# A helical minibinder on the surface of ribosomal protein uL22

The surface this binder covered on archaeal large ribosomal subunit protein uL22 was a stretch of beta strands, bordered by an arginine-bearing helix and a loop with exposed isoleucines. The 82-residue minibinder laid two acidic helices across it.

Target sequence: MIMMGKLKYKIQVNPEKTARAMGRNIPISRKHAREICKSINGMKLDEAIKFLEDVIAMRRPVLFRRHCKKVGHRKGKLGWPAGRYPVKAAKAILKILQHAKANAEYKGLNTEKLRIKHISTNKGITIKRYMPRAFGRATPKFQETVHIQVILEEYH

Starting binder: DEEELSEEELEEEEKLNEEVDEVVDKFNDVFVEKAEELIEIFAEIFEELGLGEEEIQAVINLFEDIQLQITDIIIEKLLFNN

In silico complex, binder last:
Amino acid sequence: MIMMGKLKYKIQVNPEKTARAMGRNIPISRKHAREICKSINGMKLDEAIKFLEDVIAMRRPVLFRRHCKKVGHRKGKLGWPAGRYPVKAAKAILKILQHAKANAEYKGLNTEKLRIKHISTNKGITIKRYMPRAFGRATPKFQETVHIQVILEEYH
Amino acid sequence: DEEELSEEELEEEEKLNEEVDEVVDKFNDVFVEKAEELIEIFAEIFEELGLGEEEIQAVINLFEDIQLQITDIIIEKLLFNN
């Protein structure tokens, strides 16, 4: 039975070599956010930023996992039949990466040697009850939101 | 003695990261479902007591704080510390 190698490298995390950031109550699709996060998790930070910039400019699609139904082929500047451009989500995640990079810089990490150690999404809570407490607009939280956490790690 | 990380070990780290993502996703689905059920009950009670949107939003914020703290625990225990 072999246990040592897997456990050893899991526990050798140096908190001094990490930086974090979070976006809370981001009004974007959980599905879009999750697919972008899967695409960039583990990437070098600069590569992830470039990827998001390309998605925002519609130069590079984000691949979504297979649906239960077929996705129609799009005519235009891309021949990729199933690609999508979740520009709103990409912009939001790009901002979070830039905050994490700034946090890393504040901690004295080498921002040219940062990797996305982990990036995850949390589904936001919504309620559909309208609660008109006063005159004017009193709206419950209907909009789909997510919370996104990113952890950067300095690599060698 | 310690081992250097190999390509195989790097692939296992990526697989672990995916497994952590699955646990976090499942936790989020269950947590949000149950939290929304409770918050609807609290909203009904708050209306009867003359409390309104600000008070229920504070409850929502507390539930989301708990959600994020549990997510941090999951990430730390499964990915970094154990």

All structures and binding outcomes here were computed, and none was measured. In each trial, a script made substitutions in the baseline, the best binder so far. Residues belong to the binder unless identified as the target's.

## The N-terminus and the target's strands

Trial 1 changed aspartate 1 to glycine, and predicted binding was about the same. The aspartate had only grazed target Lys8, and glycine made no lasting contact. Although the pose shifted, the starting design remained the baseline.

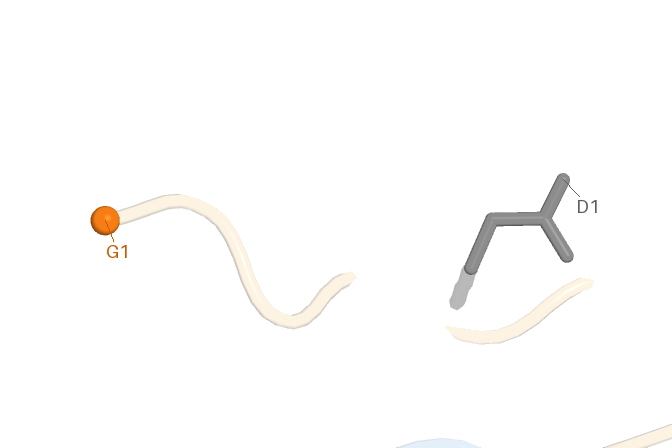
Aspartate 1 to glycine, with the old binder overlaid on the new pose and no target residue near enough to draw; close-ups show old side chains gray, new ones orange and target residues blue. Throughout, dashed lines are the polar contacts of just the one model drawn; the text goes by what most predictions agree on, which may be fewer bonds.

Trial 2, asparagine 28 to aspartate, was predicted to strengthen binding greatly and became the baseline. In a shifted pose, this first-helix residue kept its hydrogen bond to target Asn122 and added packing and a backbone hydrogen bond with target Lys123. A carboxylate accepts hydrogen bonds well, and its charge probably suited this basic neighborhood.

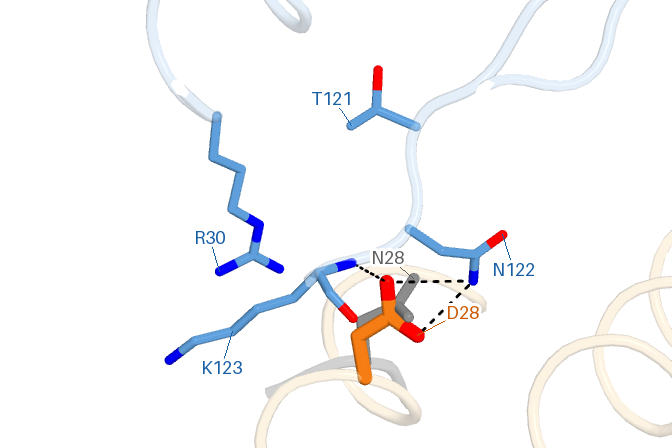
Asparagine 28 to aspartate, with target Arg30, Asn122 and Lys123.

Trial 3 combined asparagine 17 to histidine, glutamate 33 to proline, leucine 51 to phenylalanine and leucine 62 to alanine. Predicted binding was stronger, and all four were carried forward. Only position 17 touched the target steadily: histidine preserved the asparagine's contacts and added packing against target His118. That may have outweighed the loss of Glu13's salt bridge to target Lys117, though this trial could not apportion credit.

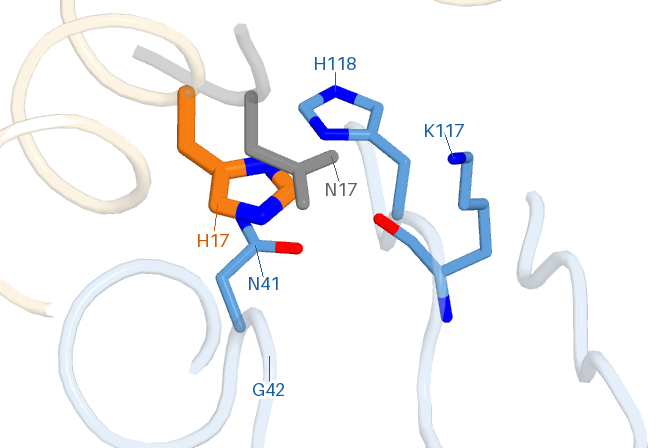
Asparagine 17 to histidine, with target Asn41, Lys117 and His118.

## The first helix and the target's loop

Trial 4 changed glutamate 3 to threonine and alanine 43 to tyrosine, leaving expected affinity about level and the baseline unchanged. Threonine traded packing at the target's C-terminus for a backbone hydrogen bond. Tyrosine lay against target Arg129 through Pro132, where alanine had no steady contact. These added contacts did not explain the flat result.

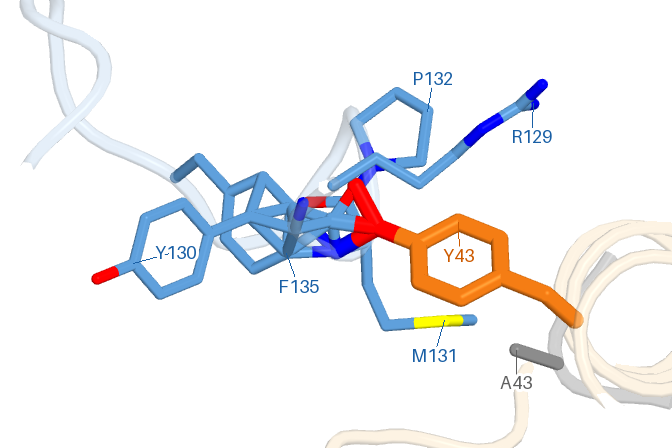
Alanine 43 to tyrosine, with target Arg129, Tyr130, Met131 and Pro132.

Trial 5 introduced glutamate 18 to glutamine, glutamate 36 to leucine, leucine 78 to alanine and asparagine 81 to glutamine. The set was expected to reduce affinity sharply and was dropped. Of the replaced residues, only Glu36 had engaged the target, hydrogen bonding to its backbone at Thr126. Leucine rested against target Ile125 and Ile127 but could not form that bond, a plausible cost.

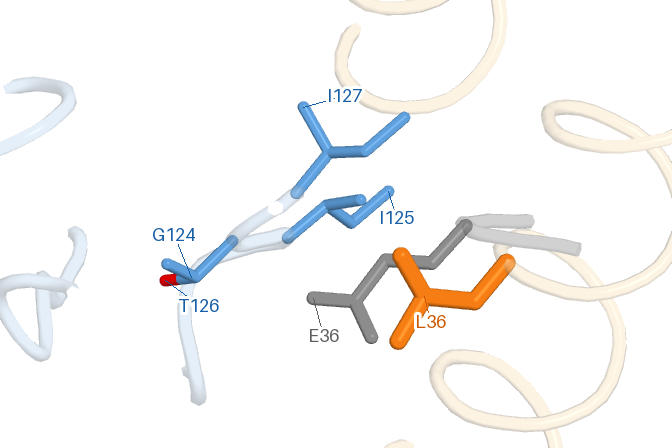
Glutamate 36 to leucine, with target Ile125, Thr126 and Ile127.

Trial 6 combined glutamate 9 to glutamine, glutamate 14 to proline, glutamate 18 to proline and glutamate 36 to leucine. Predicted binding was far weaker than the baseline's. The bond to target Thr126 disappeared again, and His17 lost contacts with target Asn41 and His118. Prolines interrupt helical hydrogen bonding and may have distorted the helix around His17.

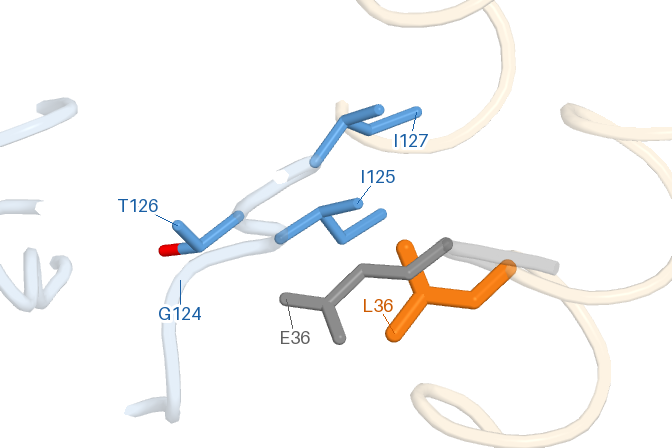
Glutamate 36 to leucine, with target Gly124 through Ile127.

## Around target His118 and the binder's ends

Trial 7, valine 20 to isoleucine with phenylalanine 80 to alanine, was expected to enhance affinity, and both entered the baseline. Isoleucine kept valine's contact with target His118, while alanine gave up the ring's packing against target Val13, Lys117 and Ile151. In the shifted pose, Asp21 gained a hydrogen bond to target His118, and Ile75 and Leu79 gained packing. The helices may have settled better, but neither substitution was tested alone.

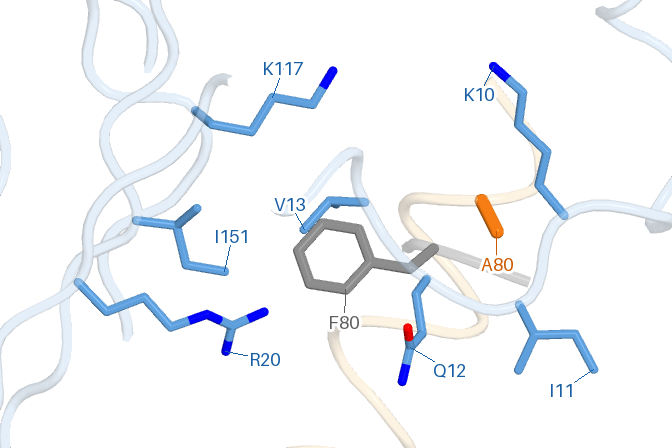
Phenylalanine 80 to alanine, with target Ile11, Val13, Lys117 and Ile151.

Trial 8 changed glutamate 3 to arginine, with essentially no effect on predicted binding, and was not kept. Neither side chain held on to the target, which probably made the charge reversal unimportant.

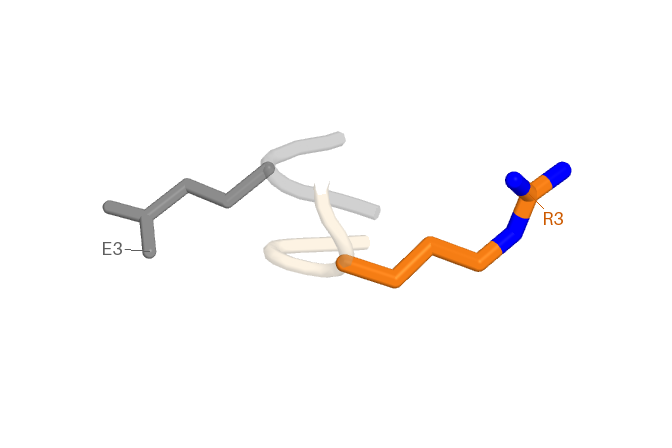
Glutamate 3 to arginine, with the old binder overlaid on the new pose and no target residue in drawing range.

Trial 9 brought together glutamate 14 to serine, aspartate 21 to glutamate, glutamate 64 to lysine and isoleucine 75 to threonine. It was predicted to weaken binding greatly. Serine lost a salt bridge to target Arg65, and Glu21 still paired with target Arg34 but lacked the bond to target His118. On the second helix, threonine lost packing against target Gln149, while lysine kept a bond to target Asn25 but brought positive charge to a basic surface. Any of these could have contributed.

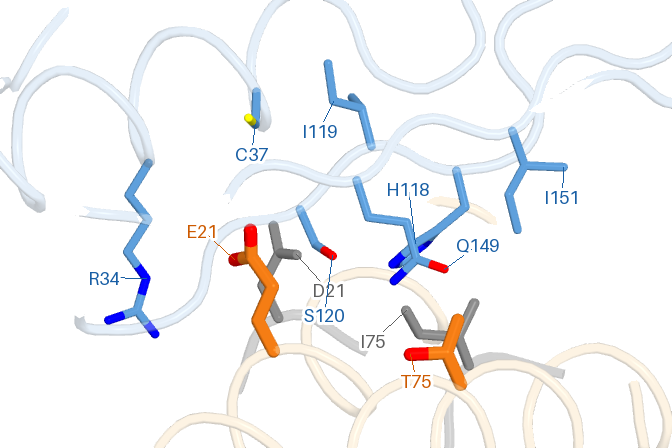
Aspartate 21 to glutamate and isoleucine 75 to threonine, with target Arg34, His118 and Gln149.

## The middle of the first helix

Trial 10 changed glutamate 36 to aspartate and isoleucine 39 to glutamate, and predicted binding was much weaker. Both positions lost steady contact. Aspartate was probably too short to reach the backbone of target Thr126, while a charged glutamate seemed a poor replacement for hydrophobic packing against target Ile127.

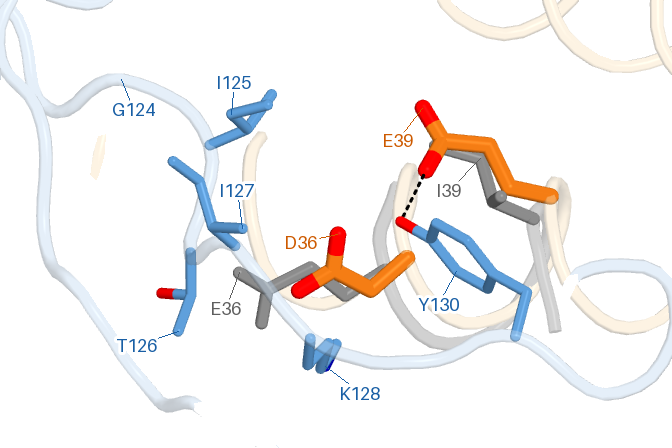
Glutamate 36 to aspartate and isoleucine 39 to glutamate, with target Ile125, Thr126 and Ile127.

In trial 11, aspartate 28 to glutamate was expected to reduce affinity substantially. The longer acid kept the old contacts and added a salt bridge to target Arg30. However, Asp29 lost its own bridge to that arginine, Asp21 its bond to target His118, and Val32 its packing against target Lys123. The extra methylene apparently unsettled its neighbors.

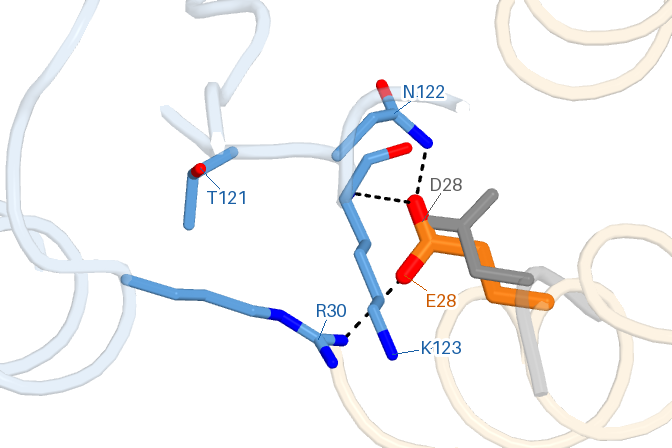
Aspartate 28 to glutamate, with target Arg30, Asn122 and Lys123.

## Target His118 and the surrounding arginines

Trial 12 combined glutamate 2 to asparagine, valine 24 to phenylalanine, isoleucine 75 to leucine and leucine 79 to histidine. Predicted binding was far weaker. Position 2 had little contact to lose, and phenylalanine pressed against target Ser120, which valine had only brushed. Position 75 lost target Gln149, position 79 lost target Val13 and His118, and His17 also left that histidine. Crowding, poorer packing or both may have been responsible.

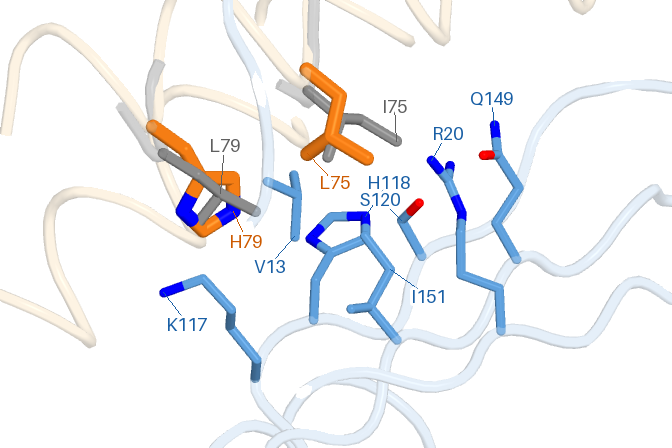
Isoleucine 75 to leucine and leucine 79 to histidine, with target Val13, Lys117, His118 and Gln149.

Trial 13, histidine 17 to asparagine, was predicted to weaken binding. Asparagine hydrogen bonded to target Asn41 and His118 but lacked the ring's packing against the latter, and Asp21 lost its bond there too. This isolated reversal suggested that the histidine had contributed in trial 3.

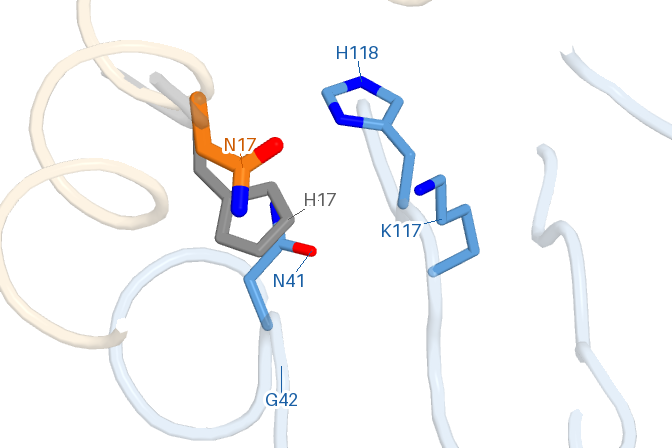
Histidine 17 to asparagine, with target Asn41, Lys117 and His118.

Trial 14 changed aspartate 21 to glutamine and was expected to reduce affinity greatly. Aspartate had linked target Arg34 and His118 through a salt bridge and a hydrogen bond. With the longer, neutral amide, the binder adopted a different pose that put position 21 beside target Lys128. The short acid probably helped hold the helix in register.

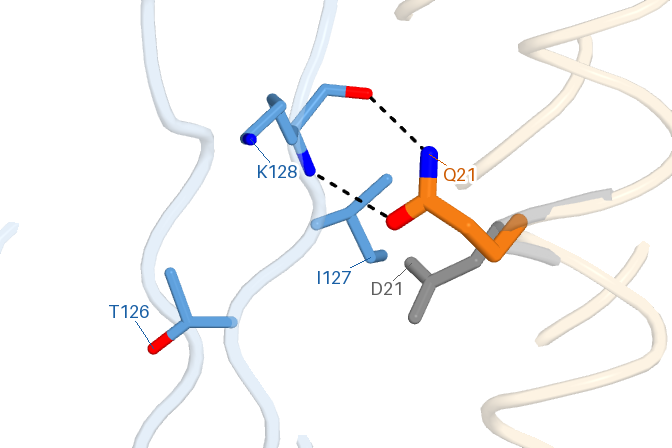
Aspartate 21 to glutamine, with target Thr126 through Lys128 and the old binder overlaid on the new pose.

Trial 15 paired glutamate 14 to arginine with glutamate 76 to proline, and predicted binding was weaker. Their respective salt bridges to target Arg65 and Arg20 vanished. Lost charge pairing, perhaps with strain from proline in the second helix, seemed to outweigh packing gained elsewhere.

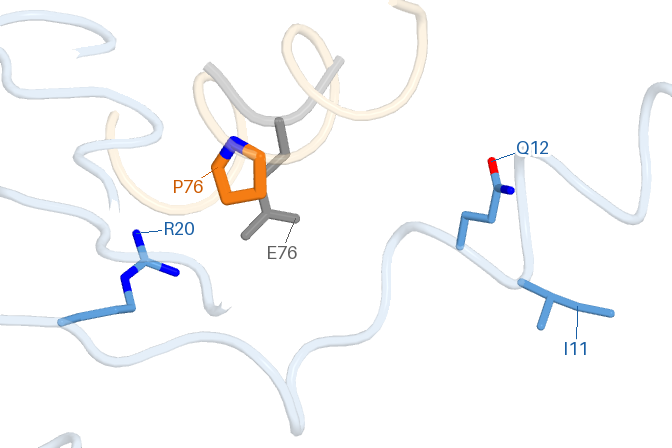
Glutamate 76 to proline, with target Ile11, Gln12 and Arg20.

## Along the first helix's contact face

Trial 16, glutamate 47 to aspartate, left predicted affinity much as it was and was not adopted. Glutamate had skimmed target Arg129, whereas aspartate formed a salt bridge and a backbone hydrogen bond with target Arg133. As in trial 4, extra contacts at this edge brought no evident benefit.

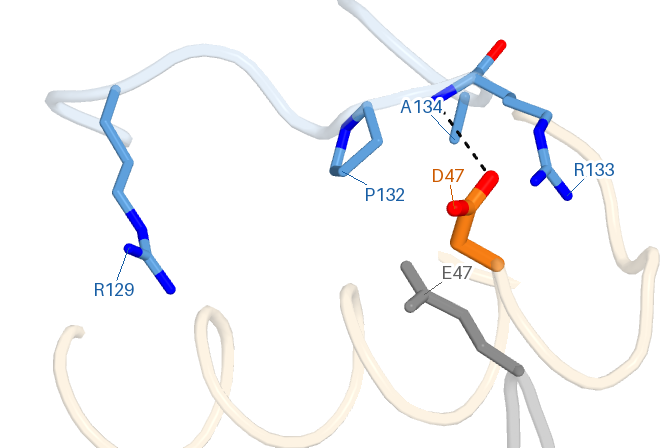
Glutamate 47 to aspartate, with target Arg129, Pro132 and Arg133.

Trial 17 changed aspartate 21 to threonine and asparagine 81 to histidine, and was predicted to weaken binding severely. Position 81 made no steady contact either way. Threonine lost the links to target Arg34 and His118, ending up near target Ile127 in a different pose. The resemblance to trial 14 pointed toward position 21.

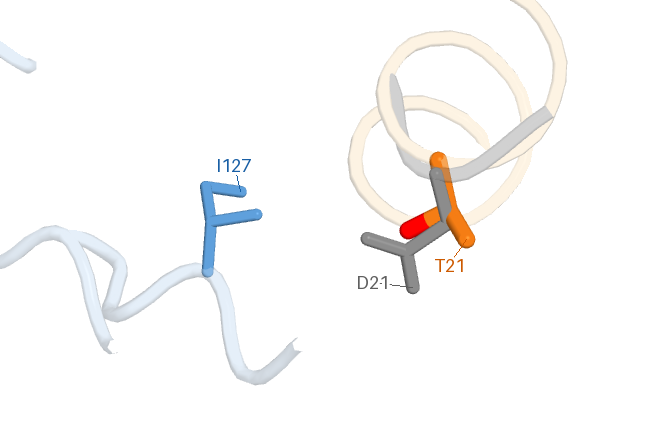
Aspartate 21 to threonine, with target Ile127 and the old binder overlaid on the new pose.

In trial 18, glutamate 3 to alanine and glutamate 36 to proline gave much weaker predicted binding. Position 3 went from no steady contact to only glancing ones. Proline touched target Ile125 but lost the bond to target Thr126, as leucine and aspartate had, and may also have bent the helix.

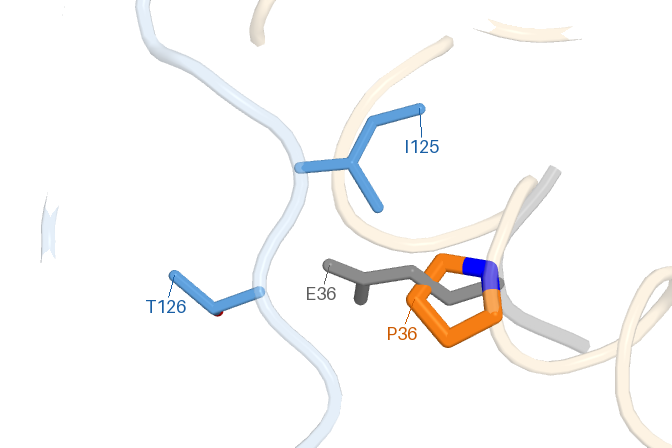
Glutamate 36 to proline, with target Ile125 and Thr126 and the old binder overlaid on the new pose.

Trial 19 combined histidine 17 to asparagine, valine 24 to phenylalanine, glutamate 40 to alanine and asparagine 82 to aspartate. It was expected to reduce affinity greatly. The binder could not be placed reliably, so its new contacts were unknown. The substitutions removed the ring favored in trial 13 and the side chain that had rested against target Arg129, but their separate effects remained unclear.

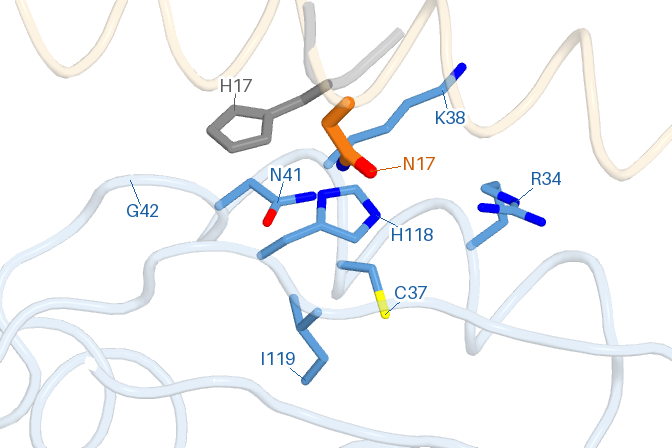
Histidine 17 to asparagine, with the variant overlaid on the earlier design's pose near target Arg34, Asn41 and His118.

## The whole interface

The best design was the baseline set in trial 7, with far stronger predicted binding than the start. It carried Asp28 from trial 2; His17, Pro33, Phe51 and Ala62 from trial 3; and Ile20 and Ala80 from trial 7.

Final binder: DEEELSEEELEEEEKLHEEIDEVVDKFDDVFVPKAEELIEIFAEIFEELGFGEEEIQAVINAFEDIQLQITDIIIEKLLANN

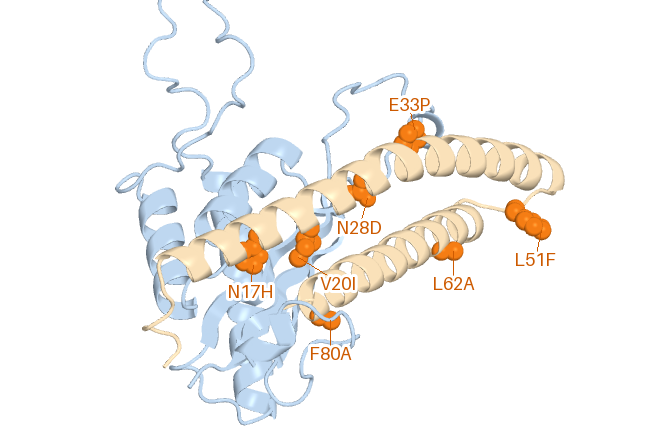
The final complex, with the target pale blue, the binder pale orange and side chains that differ from the start as orange spheres.

The predictions favored acids of particular lengths along the first helix: aspartate at 21 for target Arg34 and His118, and aspartate at 28 for target Asn122 and Lys123. Position 36 appeared to need glutamate's reach to the backbone of target Thr126, though it was never changed alone. Around target His118, they favored histidine over asparagine at 17 and, on evidence from combined substitutions, aliphatic side chains at 20, 75 and 79. Similar evidence supported isoleucine at 39 and glutamates at 14 and 76.

The modelled results argued against lengthening Asp28, replacing Asp21 or Glu36, making hydrophobic contacts polar, or putting phenylalanine at 24. Proline was tolerated at 33, which made no steady contact, but accompanied weaker predicted binding at contact positions. Changes at the N-terminus and added contacts at 43 and 47 offered little, so the predictions favored preserving the close fit of charge and length along the target's strands and adjoining loop.